# Fitting a minibinder to ribonuclease VapC12

The surface this binder covers on VapC12, a ribonuclease from Actinomycetes, is built from helices and their adjoining loops. It offers leucines, valines and alanines to pack against, interspersed with polar side chains and backbone groups available for hydrogen bonding.

Target sequence: MIVLDASAAVELMLTTPAGAAVARRLRGETVHAPAHFDVEVIGAIRQAVVRQLISDHEGLVVVVNFLSLPVRRWPLKPFTQRAYQLRSTHTVADGAYVALAEGLGVPLITCDGRLAQSHGHNAEIELVA

Starting binder, 73 residues: PSRAEYEAAFREVFADEPDVELVDPGDPSADALGYRDPDGEVHEFPFIGYPDSSAREYMEVQFDLFELYFGRR

This is the structural model for those sequences.
């Protein structure tokens, strides 16, 4: 059981070298994410199309494939107070991932080195590169 | 990588999955390739990879995703 953040999901769905490492790390795992996860990932896929890293058609296919990824999504409300408490060192969006990982007692999987090096919380954050 | 390279890589990487079939997803407007899963649903492969990704590496990631989607007991 793990929490997956948007940075890792984007690498996975775009099949980058870091994405290959994420795929290996997720073997045999149940994947969890907070409810804003989908908007963050879809927004990043859109930006990849805008930056011409992938084609328009590839973007559409990647979105469909992403939405088929077996992820348990959690409502934000139970984690909002904790995410706000983390505001001095984390965005509220990142704080929600950390709060979910704390609440479930499971690792947060990320490709974001700044998030992986963060302190002031009780989550185990695992950098995948 | 070319379409032919992706097809060859699929056949090598998915060789042990007899219930998974390489298919043309039916949309010729893109350089599209896909597979039919054991439940009969078609999944399209986007031909993505950053410049250093081989067709083999791409299909190995797709196989890891396939196992995540359809994990066995």
């Amino acid at each position: 059981m793990i929490v997956l953040d948007a940075s890792a999901a984007v690498e996975l769905m775009l099949t980058t070298p870091a994405g290959a490492a994420v795929a290996r790390r997720l073997r045999g795992e149940t994947v969890h994410a907070p409810a804003h996860f989908d908007v963050e990932v879809i927004g990043a896929i859109r930006q990849a199309v805008v930056r011409q890293l992938i084609s328009d058609h590839e973007g559409l296919v990647v979105v469909v494939n992403f939405l088929s990824l077996p992820v348990r999504r959690w409502p934000l409300k139970p984690f909002t107070q904790r995410a706000y408490q983390l505001r001095s060192t984390h965005t509220v969006a990142d704080g929600a991932y950390v709060a979910l990982a704390e609440g479930l007692g499971v690792p947060l999987i990320t490709c974001d080195g700044r998030l992986a090096q963060s302190h002031g919380h009780n989550a185990e954050i695992e950098l995948v590169a | 990588p070319s379409r032919a390279e992706y097809e060859a890589a699929f056949r090598e990487v998915f060789a042990d999955e007899p219930d998974v079939e390489l298919v043309d997803p039916g949309d010729p407007s893109a350089d599209a390739l896909g597979y039919r899963d054991p439940d009969g649903e078609v999944h399209e492969f986007p031909f993505i990879g950053y410049p250093d990704s081989s067709a083999r590496e791409y299909m190995e990631v797709q196989f890891d995703l396939f196992e995540l989607y359809f994990g066995r007991r």

The binder's second helix lies across target T15, A20, A23 and P70. Its second strand runs past target V61 and N65, and the following loop reaches target L14 and I54.

All structures and binding effects here are model predictions, not laboratory measurements. Each mutant is made from, and compared with, the incumbent, the best design so far. Residues belong to the binder unless marked as the target's.

## 1. F47I/I48E/Y58Q/D64P

Q: In the loop, F47 grazes target E58 and I48 rests against target L14, I54 and E58. On the helix, Y58 meets target T15, while D64 touches target A23 and salt-bridges target R27. How does F47I/I48E/Y58Q/D64P affect the bound state?

A: It is predicted to be destabilised, and no reliable pose emerges. Proline in a helix and charge on a greasy patch are both plausible causes.

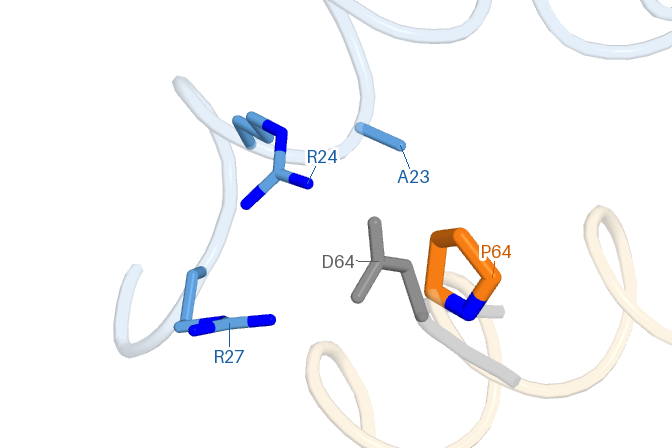
D64P beside target A23, R24 and R27, with the old side chain gray, the new one orange and target residues blue. Throughout, dashed lines are the polar contacts of just the one model drawn; the text counts only contacts that most of the models share.

## 2. A30E/I48D/Y58R

Q: Loop residue A30 has no lasting contact, I48 covers target L14, I54 and E58, and Y58 touches target T15. Does A30E/I48D/Y58R compromise binding?

A: Yes, predicted binding suffers, and the binder's placement is uncertain. Aspartate probably suits I48's largely nonpolar site poorly, though the other new charges may contribute.

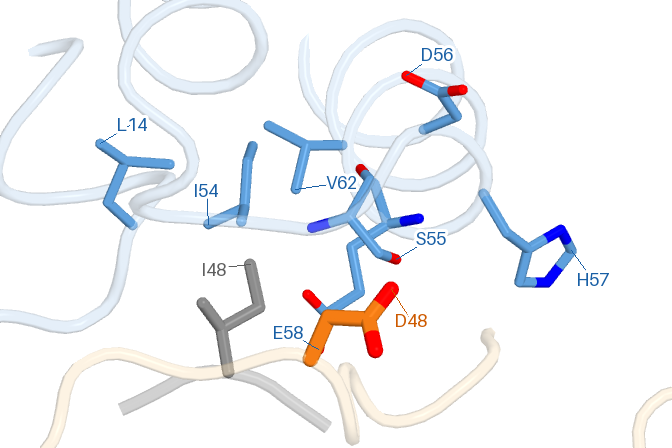
I48D laid onto the incumbent's pose, near target L14, I54 and E58.

## 3. V61I

Q: The binder's helical V61 sits against target T15 and A20. What happens to affinity with V61I?

A: Predicted affinity falls. Isoleucine adds just one carbon, and without a trustworthy pose, contacts cannot explain the loss.

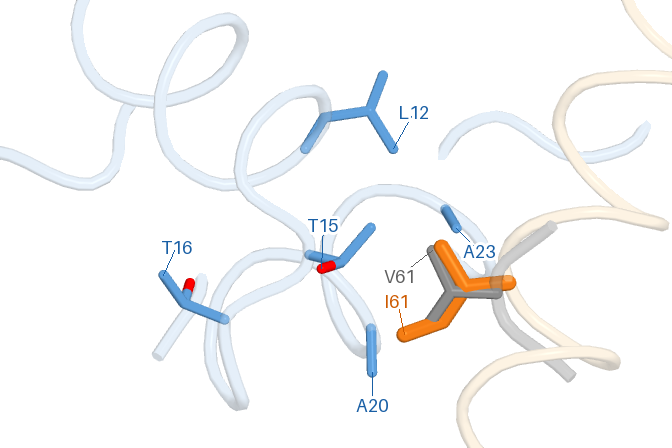
V61I near target T15, A20 and A23.

## 4. I48M/L65V

Q: I48 contacts target L14, I54 and E58, and helical L65 leans on target L12. Which way does I48M/L65V move binding?

A: Downward, in the model, with the pose unresolved. Both replacements are hydrophobic, suggesting that shape or reach matters too.

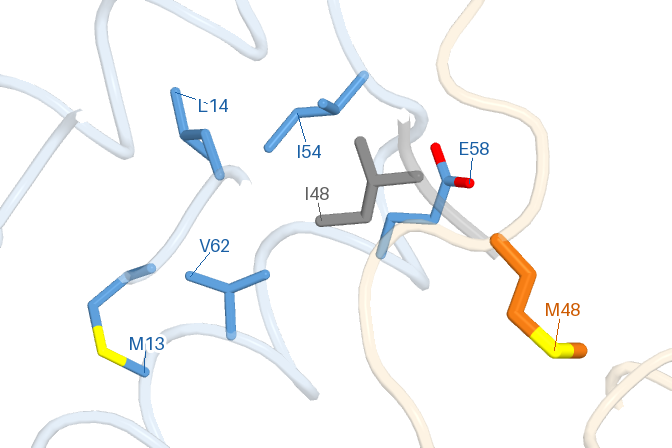
I48M overlaid on the incumbent's pose, with target L14, I54 and E58.

## 5. S53Q/Y58F/V61I

Q: Loop residue S53 brushes target T15, Y58 rests on it, and V61 spans target T15 and A20. Any binding benefit from S53Q/Y58F/V61I?

A: Yes, a predicted benefit, and this becomes the incumbent. Q53 hydrogen-bonds to the backbone of target T15, and Y50 to that of target L14. F58 and I61 keep their predecessors' partners. Since V61I loses alone, its companions likely supply the gain or help isoleucine fit.

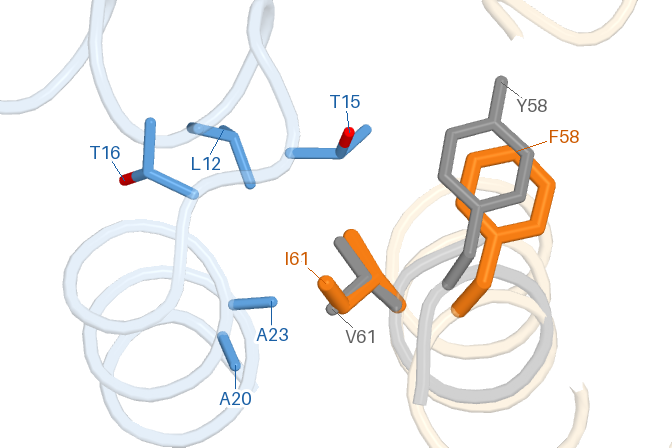
V61I and Y58F around target T15 and A20.

## 6. E41R/Y50R/Y69F

Q: Strand residue E41 has no stable contact. Y50 bonds to target L14's backbone and touches target T15 and T16. Helical Y69 bonds to target N65's backbone and covers target S68, L69 and P70. Would E41R/Y50R/Y69F mature affinity?

A: No, it erodes predicted affinity. R41 stays unengaged, R50 hydrogen-bonds to target L14 and T15, and F69 loses tyrosine's bond. F58, D64 and L68 also shed packing, which may outweigh the new hydrogen bonding.

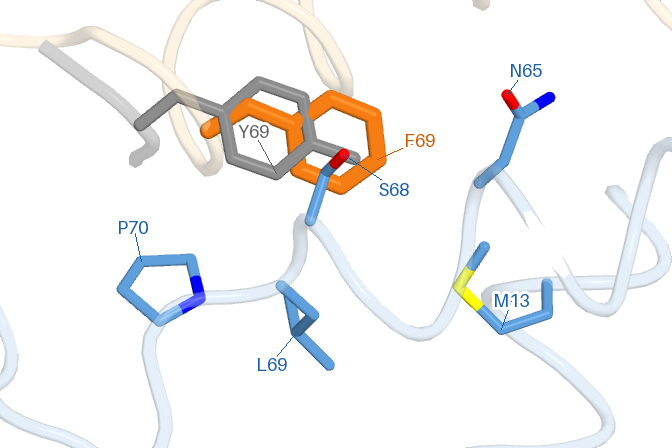
Y69F beside target N65, S68, L69 and P70.

## 7. E44K/P46E/I48V/F58L

Q: On the strand, E44 hydrogen-bonds to target H57, touches target V61 and bonds through its backbone to target N65. P46 skims target residues including V61 and V62, I48 meets target L14 and I54, and F58 meets target T15. What does E44K/P46E/I48V/F58L do to the bound state?

A: The model finds it greatly destabilised, with no dependable pose. Altered strand charges and smaller hydrophobic side chains could both be responsible.

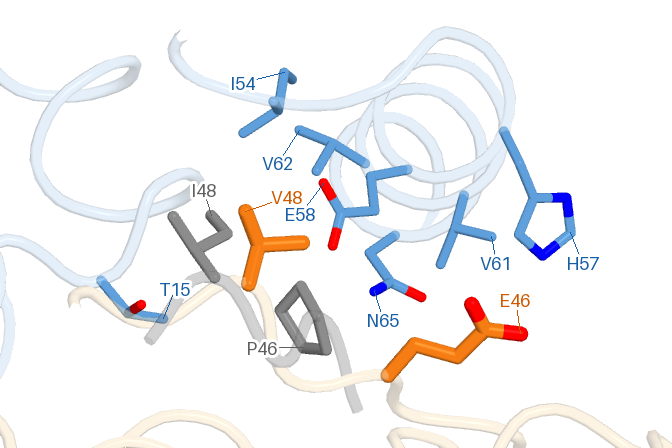
I48V and P46E near target I54, E58, V61 and V62.

## 8. E44H/Y50Q/F58M/Y69F

Q: E44 engages target H57, V61 and N65, and F58 touches target T15. Y50 and Y69 bond to the target backbone at L14 and N65, respectively. Is binding compromised by E44H/Y50Q/F58M/Y69F?

A: Yes, severely, according to the prediction, which cannot place the binder reliably. Losing the rings beside the target's T15 loop may contribute.

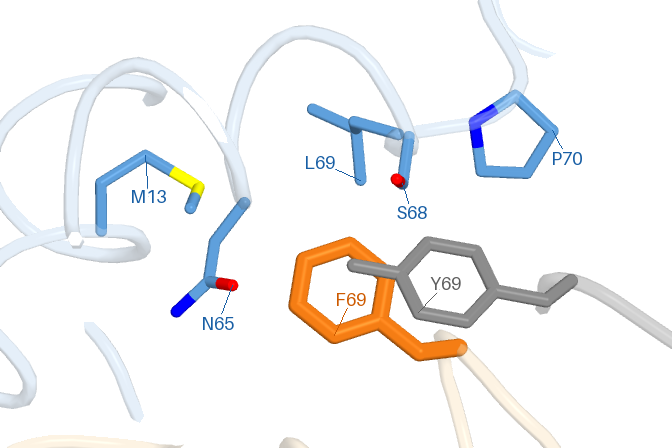
Y69F with target M13, N65 and S68.

## 9. D27E/D31N

Q: Loop residues D27 and D31 have no consistent target contact. How does affinity respond to D27E/D31N?

A: Predicted affinity rises sharply, and both edits carry forward. E27 remains unengaged and N31 grazes target E58. P28 and S29 now reach target H57, while P46 settles against target E58. Removing a negative charge near that glutamate plausibly eases repulsion, though neither edit is tested alone.

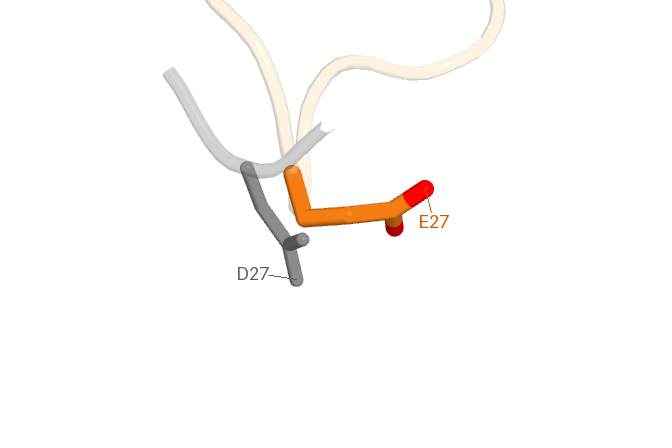
D27E, with the old binder laid onto the new pose and no target residue close enough to draw.

## 10. E44G/Y50E/I61V/Y69F

Q: E44 bonds to target H57 and N65, Y50 lines target L14 through T16, I61 meets target T15 and A20, and Y69 engages target N65, S68 and L69. Where does E44G/Y50E/I61V take binding?

A: Steeply downward in the prediction, leaving no credible pose. Glycine may loosen the strand, and glutamate is probably a poor substitute for Y50's ring.

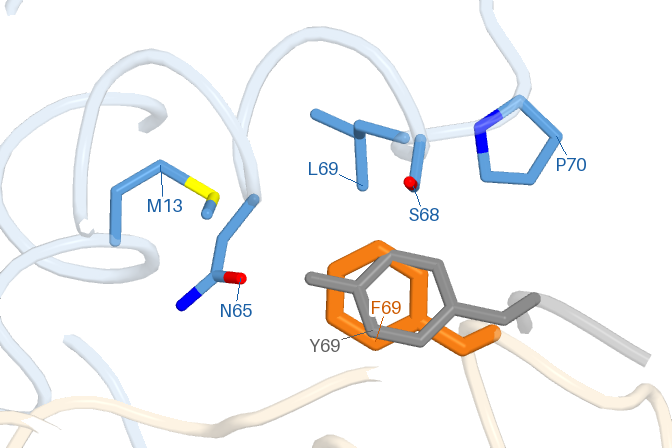
Y69F near target N65, S68 and L69.

## 11. F47R

Q: F47, in the loop, only brushes target E58. Does F47R bring any benefit?

A: None: it is a large predicted liability. R47 still just brushes target E58, despite their opposite charges. P46 shifts from target E58 to target V61, and I48 loses target L53. The phenyl ring may help position its neighbours.

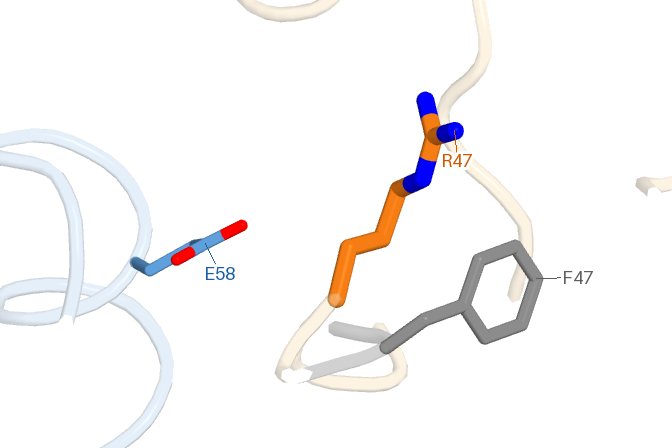
F47R beside target E58.

## 12. Y69T

Q: Y69 hydrogen-bonds to target N65's backbone and lies against target S68 and L69. Is Y69T an affinity-maturing edit?

A: Yes, predicted affinity improves, and T69 joins the incumbent. It only skims target S68 and P70, while P28 and S29 release target H57 and P46 leaves target E58. These contacts do not explain the gain, but tyrosine's hydrogen bond appears dispensable.

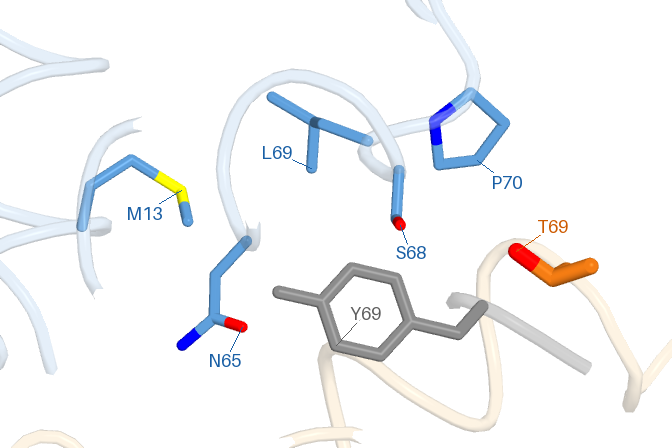
Y69T near target N65, S68 and P70.

## 13. F70Q

Q: Helical F70 makes no sustained contact with the target. How does the bound state fare with F70Q?

A: It is destabilised in the model. Q70 is equally unengaged, so the interface offers no explanation. Phenylalanine might support the binder's own fold.

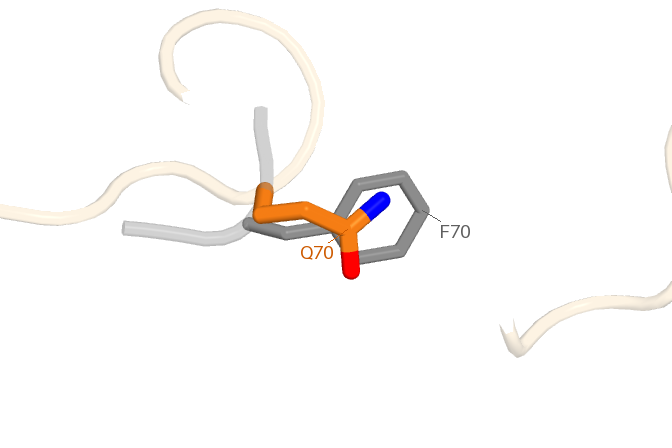
F70Q, with no target residue near enough to show.

## 14. E44L/Q53M

Q: E44 contacts target H57, V61 and N65, and Q53 bonds to target T15's backbone. Does E44L/Q53M weaken binding?

A: Yes, predicted binding is much weaker, and the pose changes. L44 now touches target V64 and N65, with its backbone bonding to target S68, while M53 lies against target A20 and R24. Neither side chain can reproduce the old hydrogen bonds, which may let the binder slip.

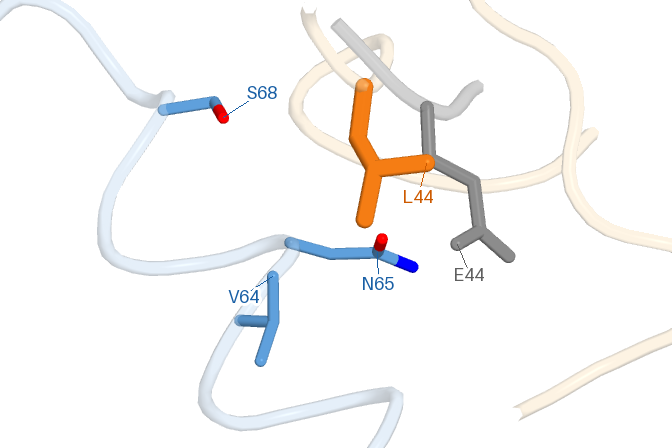
E44L near target V64, N65 and S68, with the old binder laid onto the new pose.

## 15. I48N/L68Q

Q: I48 nestles against target L14 and I54, and helical L68 against target L26 and P70. What becomes of affinity with I48N/L68Q?

A: Computed affinity falls steeply, and no convincing pose is found. Polar amides are likely poor partners for these hydrophobic patches.

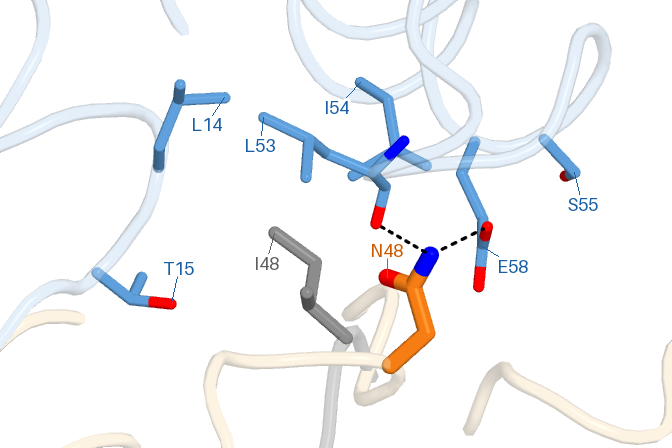
I48N among target L14, L53 and I54.

## 16. A30E/A32I/G49S/F63L

Q: A30 and G49 in loops, A32 on the first strand and F63 on the second helix all lack persistent target contacts. In which direction does A30E/A32I/G49S/F63L shift binding?

A: Upward, the model predicts, making this the incumbent. I32 presses against target E58, E30 grazes target H57 and E58, and S49 and L63 remain unengaged. P46 gains target E58 and V62, and I48 gains target L53, although E44 loses target H57 and V61, and Y50 stops packing against target L14. The added packing may explain the gain, but no single edit can claim it.

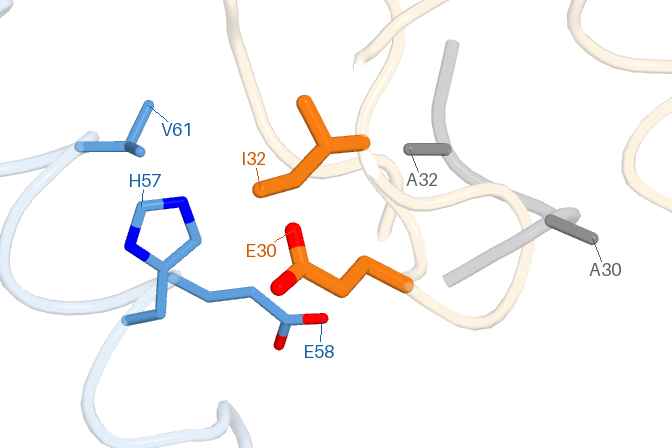
A32I and A30E near target H57, E58 and V61, with the old binder laid onto the new pose.

## 17. N31D/F58L/I61V

Q: N31's backbone hydrogen-bonds to target E58, F58 touches target T15, and I61 covers target T15, G19 and A20. Anything to gain from N31D/F58L/I61V?

A: No, it is a major predicted liability. D31 puts negative charge beside target E58, a likely source of repulsion that fits mutant 9. L58 keeps its contact, but V61 loses target G19, I48 and Y50 lose target L53, and Q53 loses target P17. Thinner packing may therefore matter too, even though L68 gains target P70.

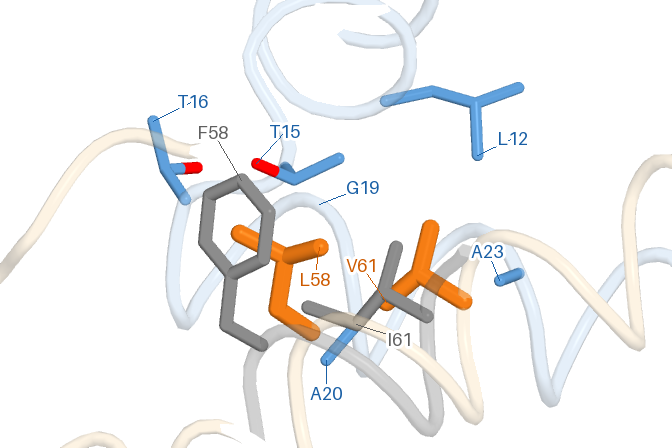
I61V and F58L near target T15, G19 and A20.

## What VapC12 wants from a binder

The best design is mutant 16, carrying D27E/A30E/D31N/A32I/G49S/S53Q/Y58F/V61I/F63L/Y69T. It is predicted to bind far better than the start, with a confidently modelled interface.

Final sequence: PSRAEYEAAFREVFADEPDVELVDPGEPSENILGYRDPDGEVHEFPFISYPDQSAREFMEIQLDLFELTFGRR

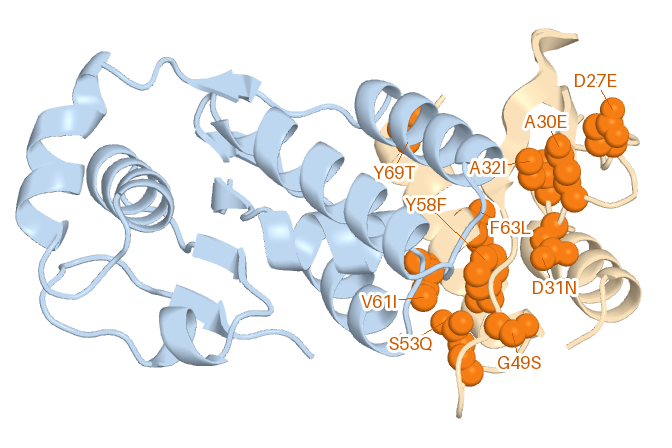
The final complex, with the target pale blue, the binder pale orange and side chains that differ from the start as orange spheres.

The predictions favour hydrogen bonds surrounded by packing at the target's T15 loop. Y50 and Q53 bond to the target backbone at L14 and T15, Q62 bonds to target T15, and aromatic F58 and branched I61 pack around it. Aliphatic side chains cover the nearby greasy patches: I48 on target L14, L53 and I54, L65 on target L12 and M13, and L68 on target L26. Acidic D64 pairs with target R27, and a small threonine at 69 is preferred to tyrosine beside target S68.

Around target E58, the model favours neutral N31 with nonpolar I32 and P46, while the backbone of E44 holds target N65.

The predictions argue against F47R and F70Q, although those rings have little or no target contact. They also disfavour aspartate at 31, proline at 64 and any tested replacement of I48 or Y50, but that evidence comes from combined edits. Context matters: V61I loses alone, yet belongs to the best design.